Interviewer: The target is the bacterial bacillithiol system redox-active protein YtxJ: MGLFSRNKSKPEAKPIKVWNELSSIEQLNELVVAAQDKPVVIFKHSTRCGISSMAWNSFRNNWTSEDTLADVYVLDLLNHRDVSNEITEVTGVYHQSPQAIVLKGAEVIYEATHSGIDARQIESILRKR

The starting nanobody, numbered sequentially along its chain, is: QVKLEESGGGLVQAGRSLRLSCAASEHTDSLSAMGWFRQAPGKERESVAVIDLRTGSASYADSVKGRFTISRDNAKKTLYLQMNSLKPEDTAVYYCAAQPYEDPDLDSWGQGTQVTVSS

Folding the sequences together gives this model.
């Protein structure tokens, strides 16, 4: 089976990270349990908010670690408000958008909003623990 | 609903400076974040700068880092964008946006102010 070679176009893409989608309360409950063994990063993102999009783009551009450091999830807030509400209930962290929350064990070890979200700082915290 | 009104745009020669203002109808304590965005003719709207109003932390698009500064004056309910070393590619309509603290999932927008940078 020969596939004819493509390719004169040159992609300008950064390496694509695989981001997990968080889309249900059941999944959130599993993540909270899994955080006992491996840190979980939850990025709460409003897809129709320009301020949220700037933060999400900055986070993605600056996150250099492989998925062995933490499991990274993005929550589409506008389509999963029930999950967003449940995050507040299980973590005690007041809702903001955009917001990054890092779980390890039973503990929230990082929370930040908007321009305070710093992927490098999260990676640094996770490497020390 | 917060009302936002931009001002300070105009025609300016490349290499010069402008300062944009955004007057908000509400005190910034009711807002969680504010930002500046721009849209050039035939292009998608892009983010320029955002400030977190709780912490004062700011972030910038790569294309404006080192040239633009976002700031606020709480007493005047005003957001600023200082634009230095302007280039023709900075030509756009500039919009102010804000997120309410109580409902941060969506943002409110002003009508925009035109900035035109000539060579």

Designer: Every structure and outcome here is computed by prediction rather than measured.

Interviewer: For tighter binding, is the design with A to S at position 58 worth synthesizing?

Designer: Probably not; predicted binding looks unchanged. In the binder's CDR2, A58 only grazes target S115. Serine makes a backbone hydrogen bond there, apparently worth little, so the starting design remains the running best.

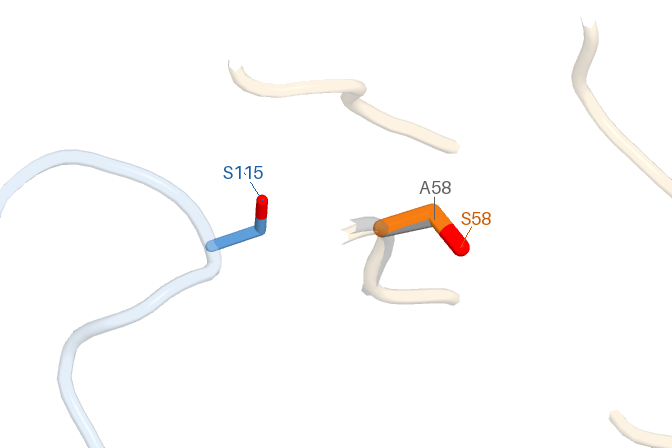
A to S at position 58 near target S115, with the old binder overlaid on the new pose (old side chain gray, new orange, target residues blue). The close-ups each come from a single predicted structure, whose polar contacts are dashed; the discussion ignores those that don't recur across predictions.

Interviewer: Claim: D to R at position 105 with D to E at position 107 makes a better binder. Agree or disagree?

Designer: Disagree; it is predicted to bind worse. In CDR3, D105 forms a salt bridge with target R81 and hydrogen bonds with H95 and S46, while D107 meets target C49 and G50. The variant has no reliable pose. Arginine facing R81 could be repelled, but the pair doesn't isolate that effect.

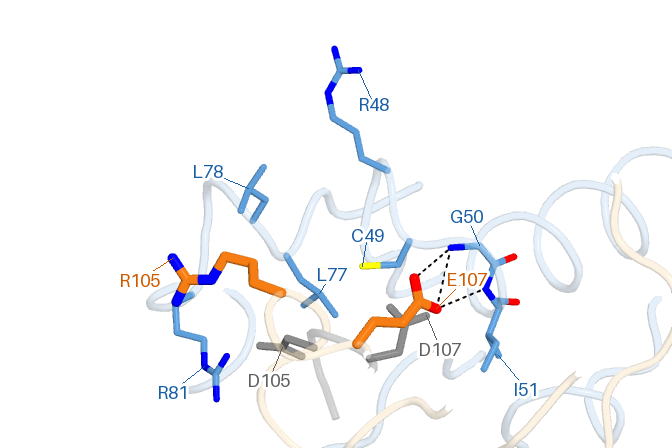
D to R at position 105 and D to E at position 107, with target C49, G50 and R81.

Interviewer: Do A to S at position 33 and D to K at position 107 together gain affinity?

Designer: No, predicted affinity falls sharply. The binder's A33, in CDR1, rests against target I51 and H114, and D107 hydrogen-bonds to the target's G50 backbone. The new pose is uncertain. Either added polarity beside I51 or the charge reversal could be responsible.

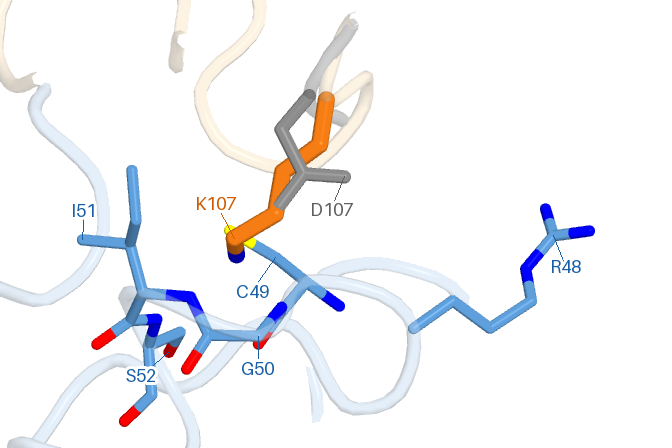
D to K at position 107, overlaid on the earlier pose, near target C49, G50 and I51.

Interviewer: Rate S to H at position 32: helps, hurts, or neutral?

Designer: It hurts predicted binding. The binder's S32 only brushes target Q96 and H114, yet histidine leaves no dependable pose. Perhaps the ring lacks room, though such light contacts don't establish that.

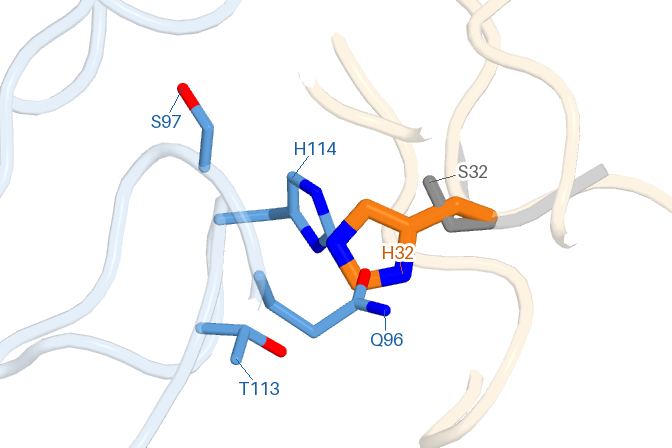
S to H at position 32, overlaid on the earlier pose, near target Q96 and H114.

Interviewer: With A to L at position 33 and D to F at position 107, how would the binder fare?

Designer: Likely far worse than the running best. Both replacements add bulk, one against target I51 and H114, the other beside C49 and G50, and no convincing pose emerges. Crowding is plausible, but I can't assign it to either position.

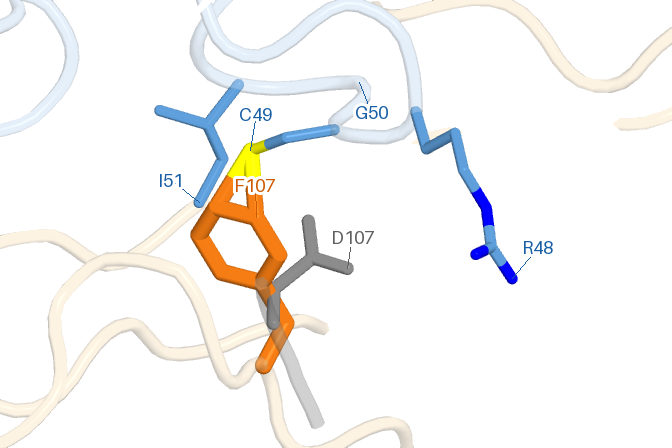
D to F at position 107, with target C49, G50 and I51.

Interviewer: Does Y to E at position 101 enhance affinity?

Designer: No, predicted affinity is diminished. The binder's Y101, in CDR3, lies against target Y94 and Q96. With glutamate the pose is unreliable, probably because a charged chain cannot supply the ring's broad packing surface.

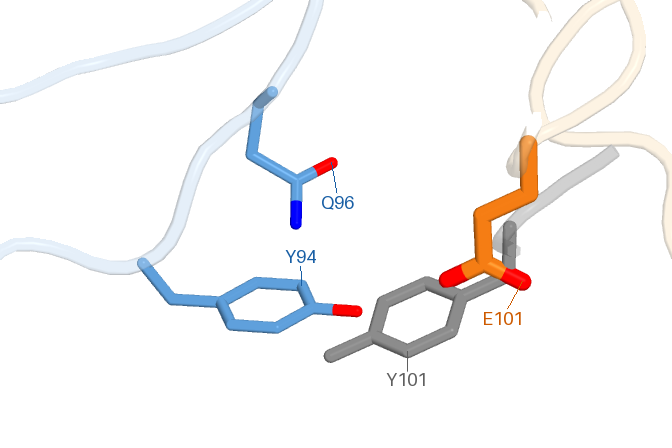
Y to E at position 101, with target Y94 and Q96.

Interviewer: Is the design with D to E at position 107 alone worth making?

Designer: Yes, it is predicted to bind better and becomes the running best. Glutamate keeps the contact with target C49 and hydrogen-bonds to the backbone of I51 as well as G50. Its extra carbon may help it reach the start of that helix, where exposed backbone NH groups suit a carboxylate. This also points to R105 as the liability in the earlier pair.

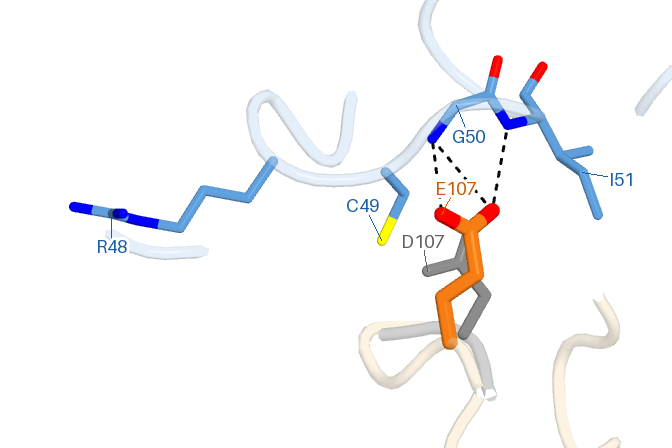
D to E at position 107, with target C49, G50 and I51.

Interviewer: Claim: P to N at position 104 beats the running best. Agree?

Designer: Disagree; it is expected to bind worse. The binder's P104 sits against target H95 and Q96, whereas asparagine touches Q96 and S97. Losing proline's rigidity may loosen CDR3.

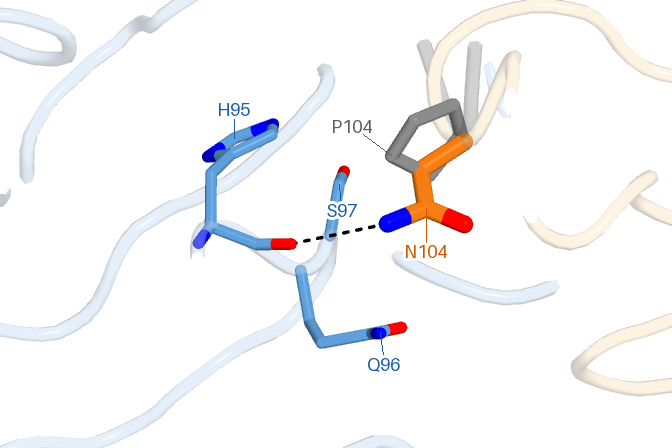
P to N at position 104, with target H95, Q96 and S97.

Interviewer: Do S to A at position 57 and L to Y at position 106 together gain affinity?

Designer: Yes, modelled affinity improves, and both carry forward. The binder's A57 packs against target S115 where serine made hydrogen bonds. Binder V50 and S59 gain hydrogen bonds to S115, while D52 loses one. Neither leucine nor tyrosine at 106 holds a steady target contact here, so the visible change is in CDR2, but neither replacement can take sole credit.

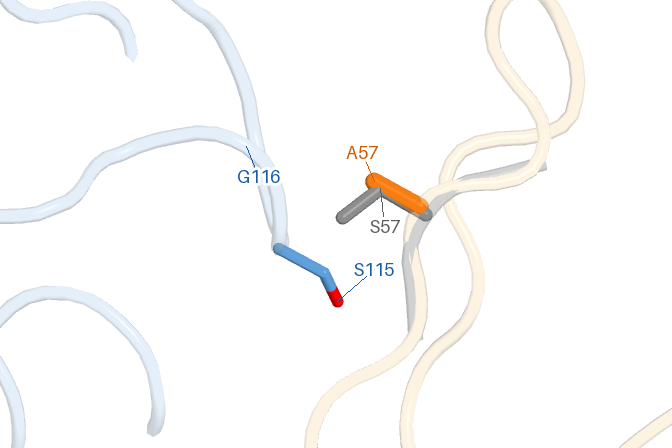
S to A at position 57, with target S115 and G116.

Interviewer: How do you rate M to I at position 34?

Designer: Neutral for predicted binding, so M34 stays. Either side chain in this CDR1 position only skims target I51. Elsewhere, binder R54 gains a salt bridge with target E111 and the contacts around S115 reshuffle, without net benefit.

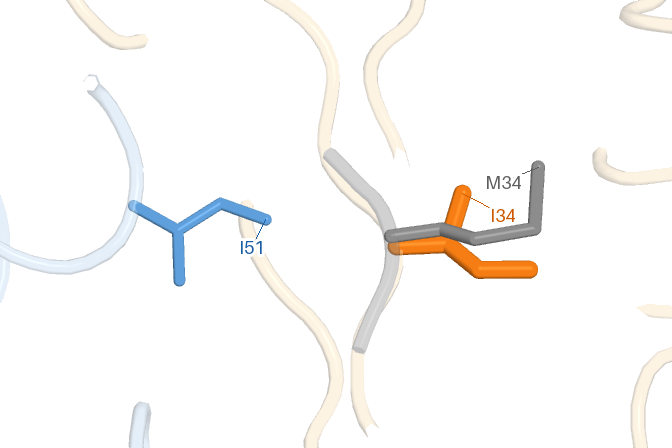
M to I at position 34, with target I51.

Interviewer: Were the binder to carry A to T at position 58, how would it fare?

Designer: Likely on par with the running best, which keeps alanine. Threonine likewise hardly reaches target S115. As with serine, a hydroxyl seems to add little here.

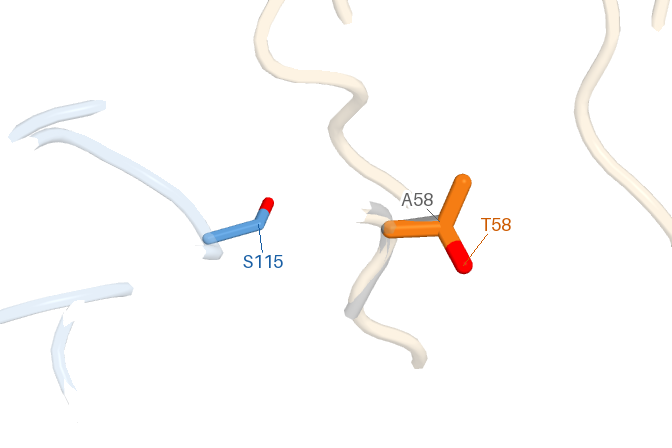
A to T at position 58, with target S115.

Interviewer: Does going back from E to D at position 107 enhance affinity?

Designer: No, predicted affinity is greatly diminished. Glutamate's hydrogen bonds to the target's G50 and I51 backbone give way to an uncertain pose. Shorter reach may matter, but aspartate did bind in the starting model, so the size of the drop may depend on the replacements at 57 and 106.

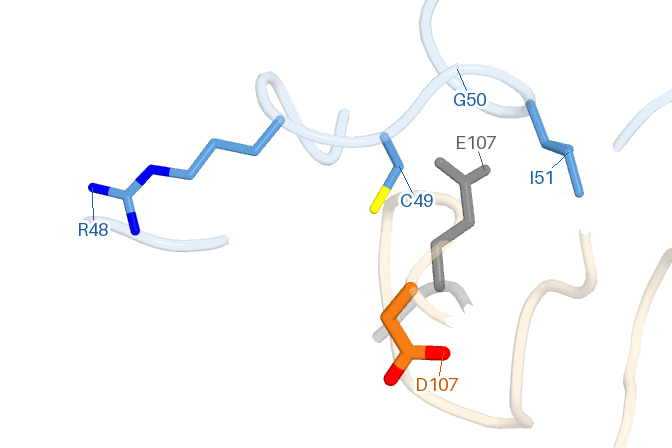
E to D at position 107, overlaid on the earlier pose, near target G50 and I51.

Interviewer: Is E to L at position 107 worth synthesizing?

Designer: Probably not; computed binding is about the same, and E107 stays. Leucine gives up the hydrogen bonds but packs against target C49 and I51. Binder R54 and Y106 gain polar contacts, while A33 and Q99 lose touch with I51. Charge is apparently dispensable here if packing and other contacts compensate.

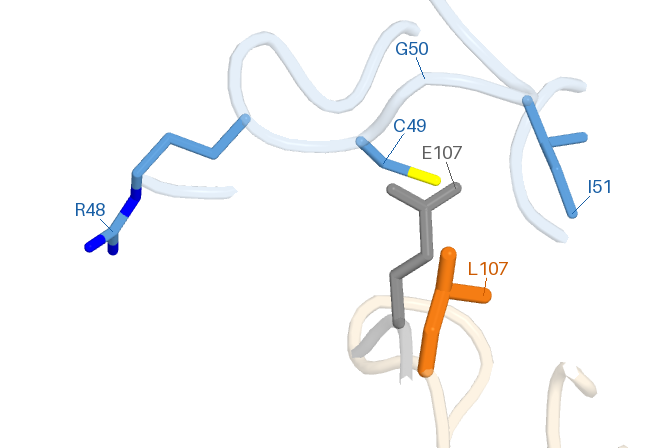
E to L at position 107, with target C49, G50 and I51.

Interviewer: Claim: S to Y at position 32 with Q to Y at position 99 binds better. Agree?

Designer: Disagree; the prediction is far worse. The binder's Q99, in CDR3, touches target I51 and hydrogen-bonds to H114 and the S97 backbone, with S32 also near H114. No trustworthy pose remains. Two large rings may overfill this area, though their effects can't be separated.

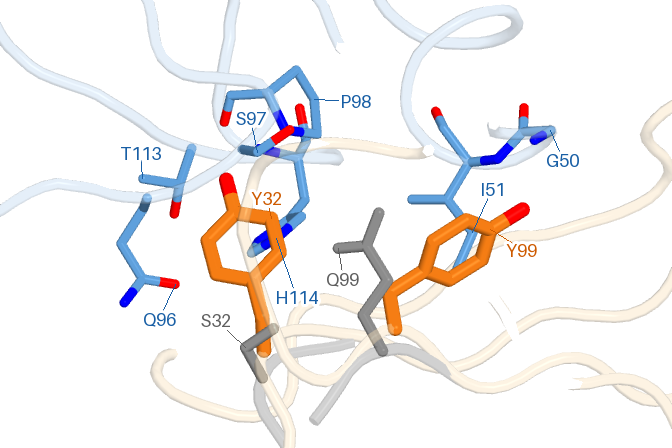
S to Y at position 32 and Q to Y at position 99, overlaid on the earlier pose, near target I51, Q96, S97 and H114.

Interviewer: Is P to L at position 104 a gain-of-affinity replacement?

Designer: No, it reduces predicted affinity. Leucine touches target H95, Q96 and S97, where proline now meets only Q96. However, binder D105 trades its hydrogen bond to H95 for one to S46, and Q99 loses contact with I51. Together with the asparagine result, this suggests proline's loop shape matters more than added contact.

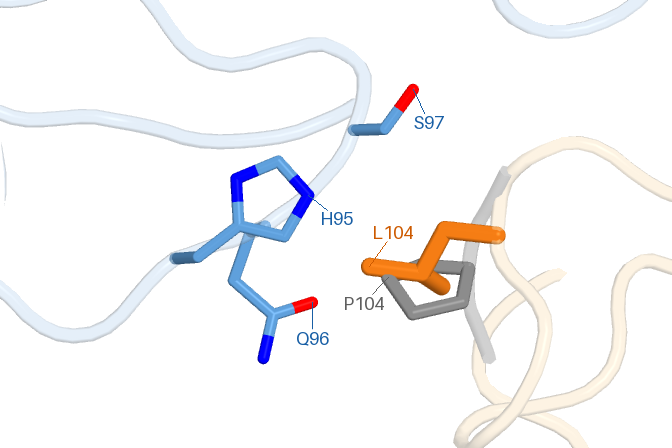
P to L at position 104, with target H95, Q96 and S97.

Interviewer: Rate S to D at position 32.

Designer: It hurts predicted binding badly. Aspartate packs against target H114, which serine only brushed along with Q96. The contacts don't explain the loss, though partly burying a charge could be costly.

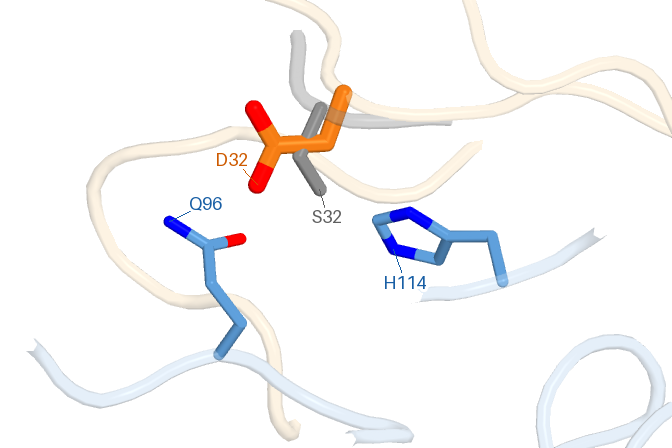
S to D at position 32, with target Q96 and H114.

Interviewer: Were the binder to carry Q to I at position 99, how would it fare?

Designer: Likely better, and it becomes the running best. Isoleucine keeps the packing against target I51 while giving up the hydrogen bonds to S97 and H114. A nonpolar partner may suit I51 better than a partly buried amide does. CDR2 also shifts, with binder D52 and A57 now hydrogen-bonding to target S115 in place of V50 and S59.

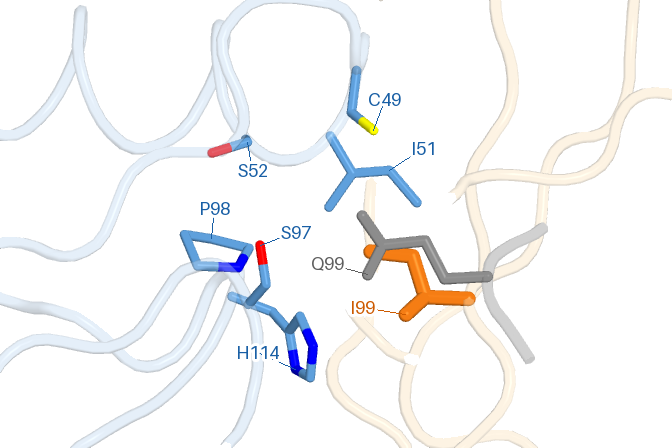
Q to I at position 99, with target I51, S97 and H114.

Interviewer: Which design is best overall?

Designer: That one, with a confidently modelled interface and predicted binding far better than the start. It carries S to A at position 57, Q to I at position 99, L to Y at position 106 and D to E at position 107: QVKLEESGGGLVQAGRSLRLSCAASEHTDSLSAMGWFRQAPGKERESVAVIDLRTGAASYADSVKGRFTISRDNAKKTLYLQMNSLKPEDTAVYYCAAIPYEDPDYESWGQGTQVTVSS

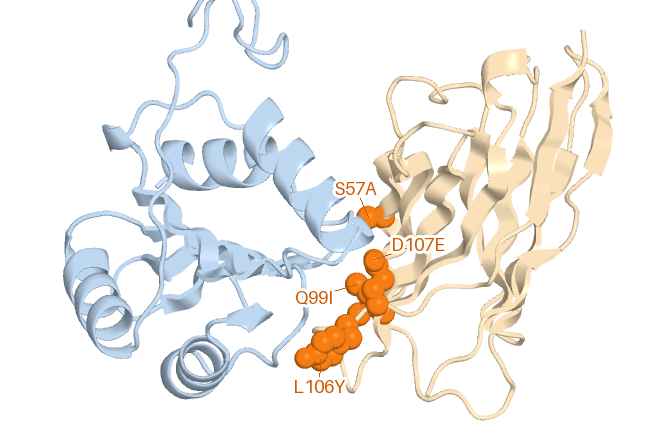
The final complex, with the target pale blue, the binder pale orange and the side chains that differ from the start as orange spheres.

Interviewer: What does this target want from a binder?

Designer: The predictions favor nonpolar cover for the target helix bearing G50, I51 and M54, supplied by binder F37, V50 and I99. At binder position 107 they favor glutamate reaching that helix's backbone, with leucine comparable.

Along CDR3, they favor aromatic Y101 against target Y94 and Q96, proline at 104, and acidic D105 facing target R81, which Y106 also contacts in the final model. In CDR2, D52, R54 and A57 engage the target stretch from E111 to S115, although D52 and R54 were never varied. In CDR1, they favor small, uncharged S32, which ends up hydrogen-bonded to target Q96 and H114.

They disfavor bulk or charge at binder position 32, glutamate at 101, replacing P104, aspartate at 107 and probably arginine at 105. A33 is safest left alone, though it was only changed in pairs, and the replacements tried at 34 and 58 offer no predicted gain.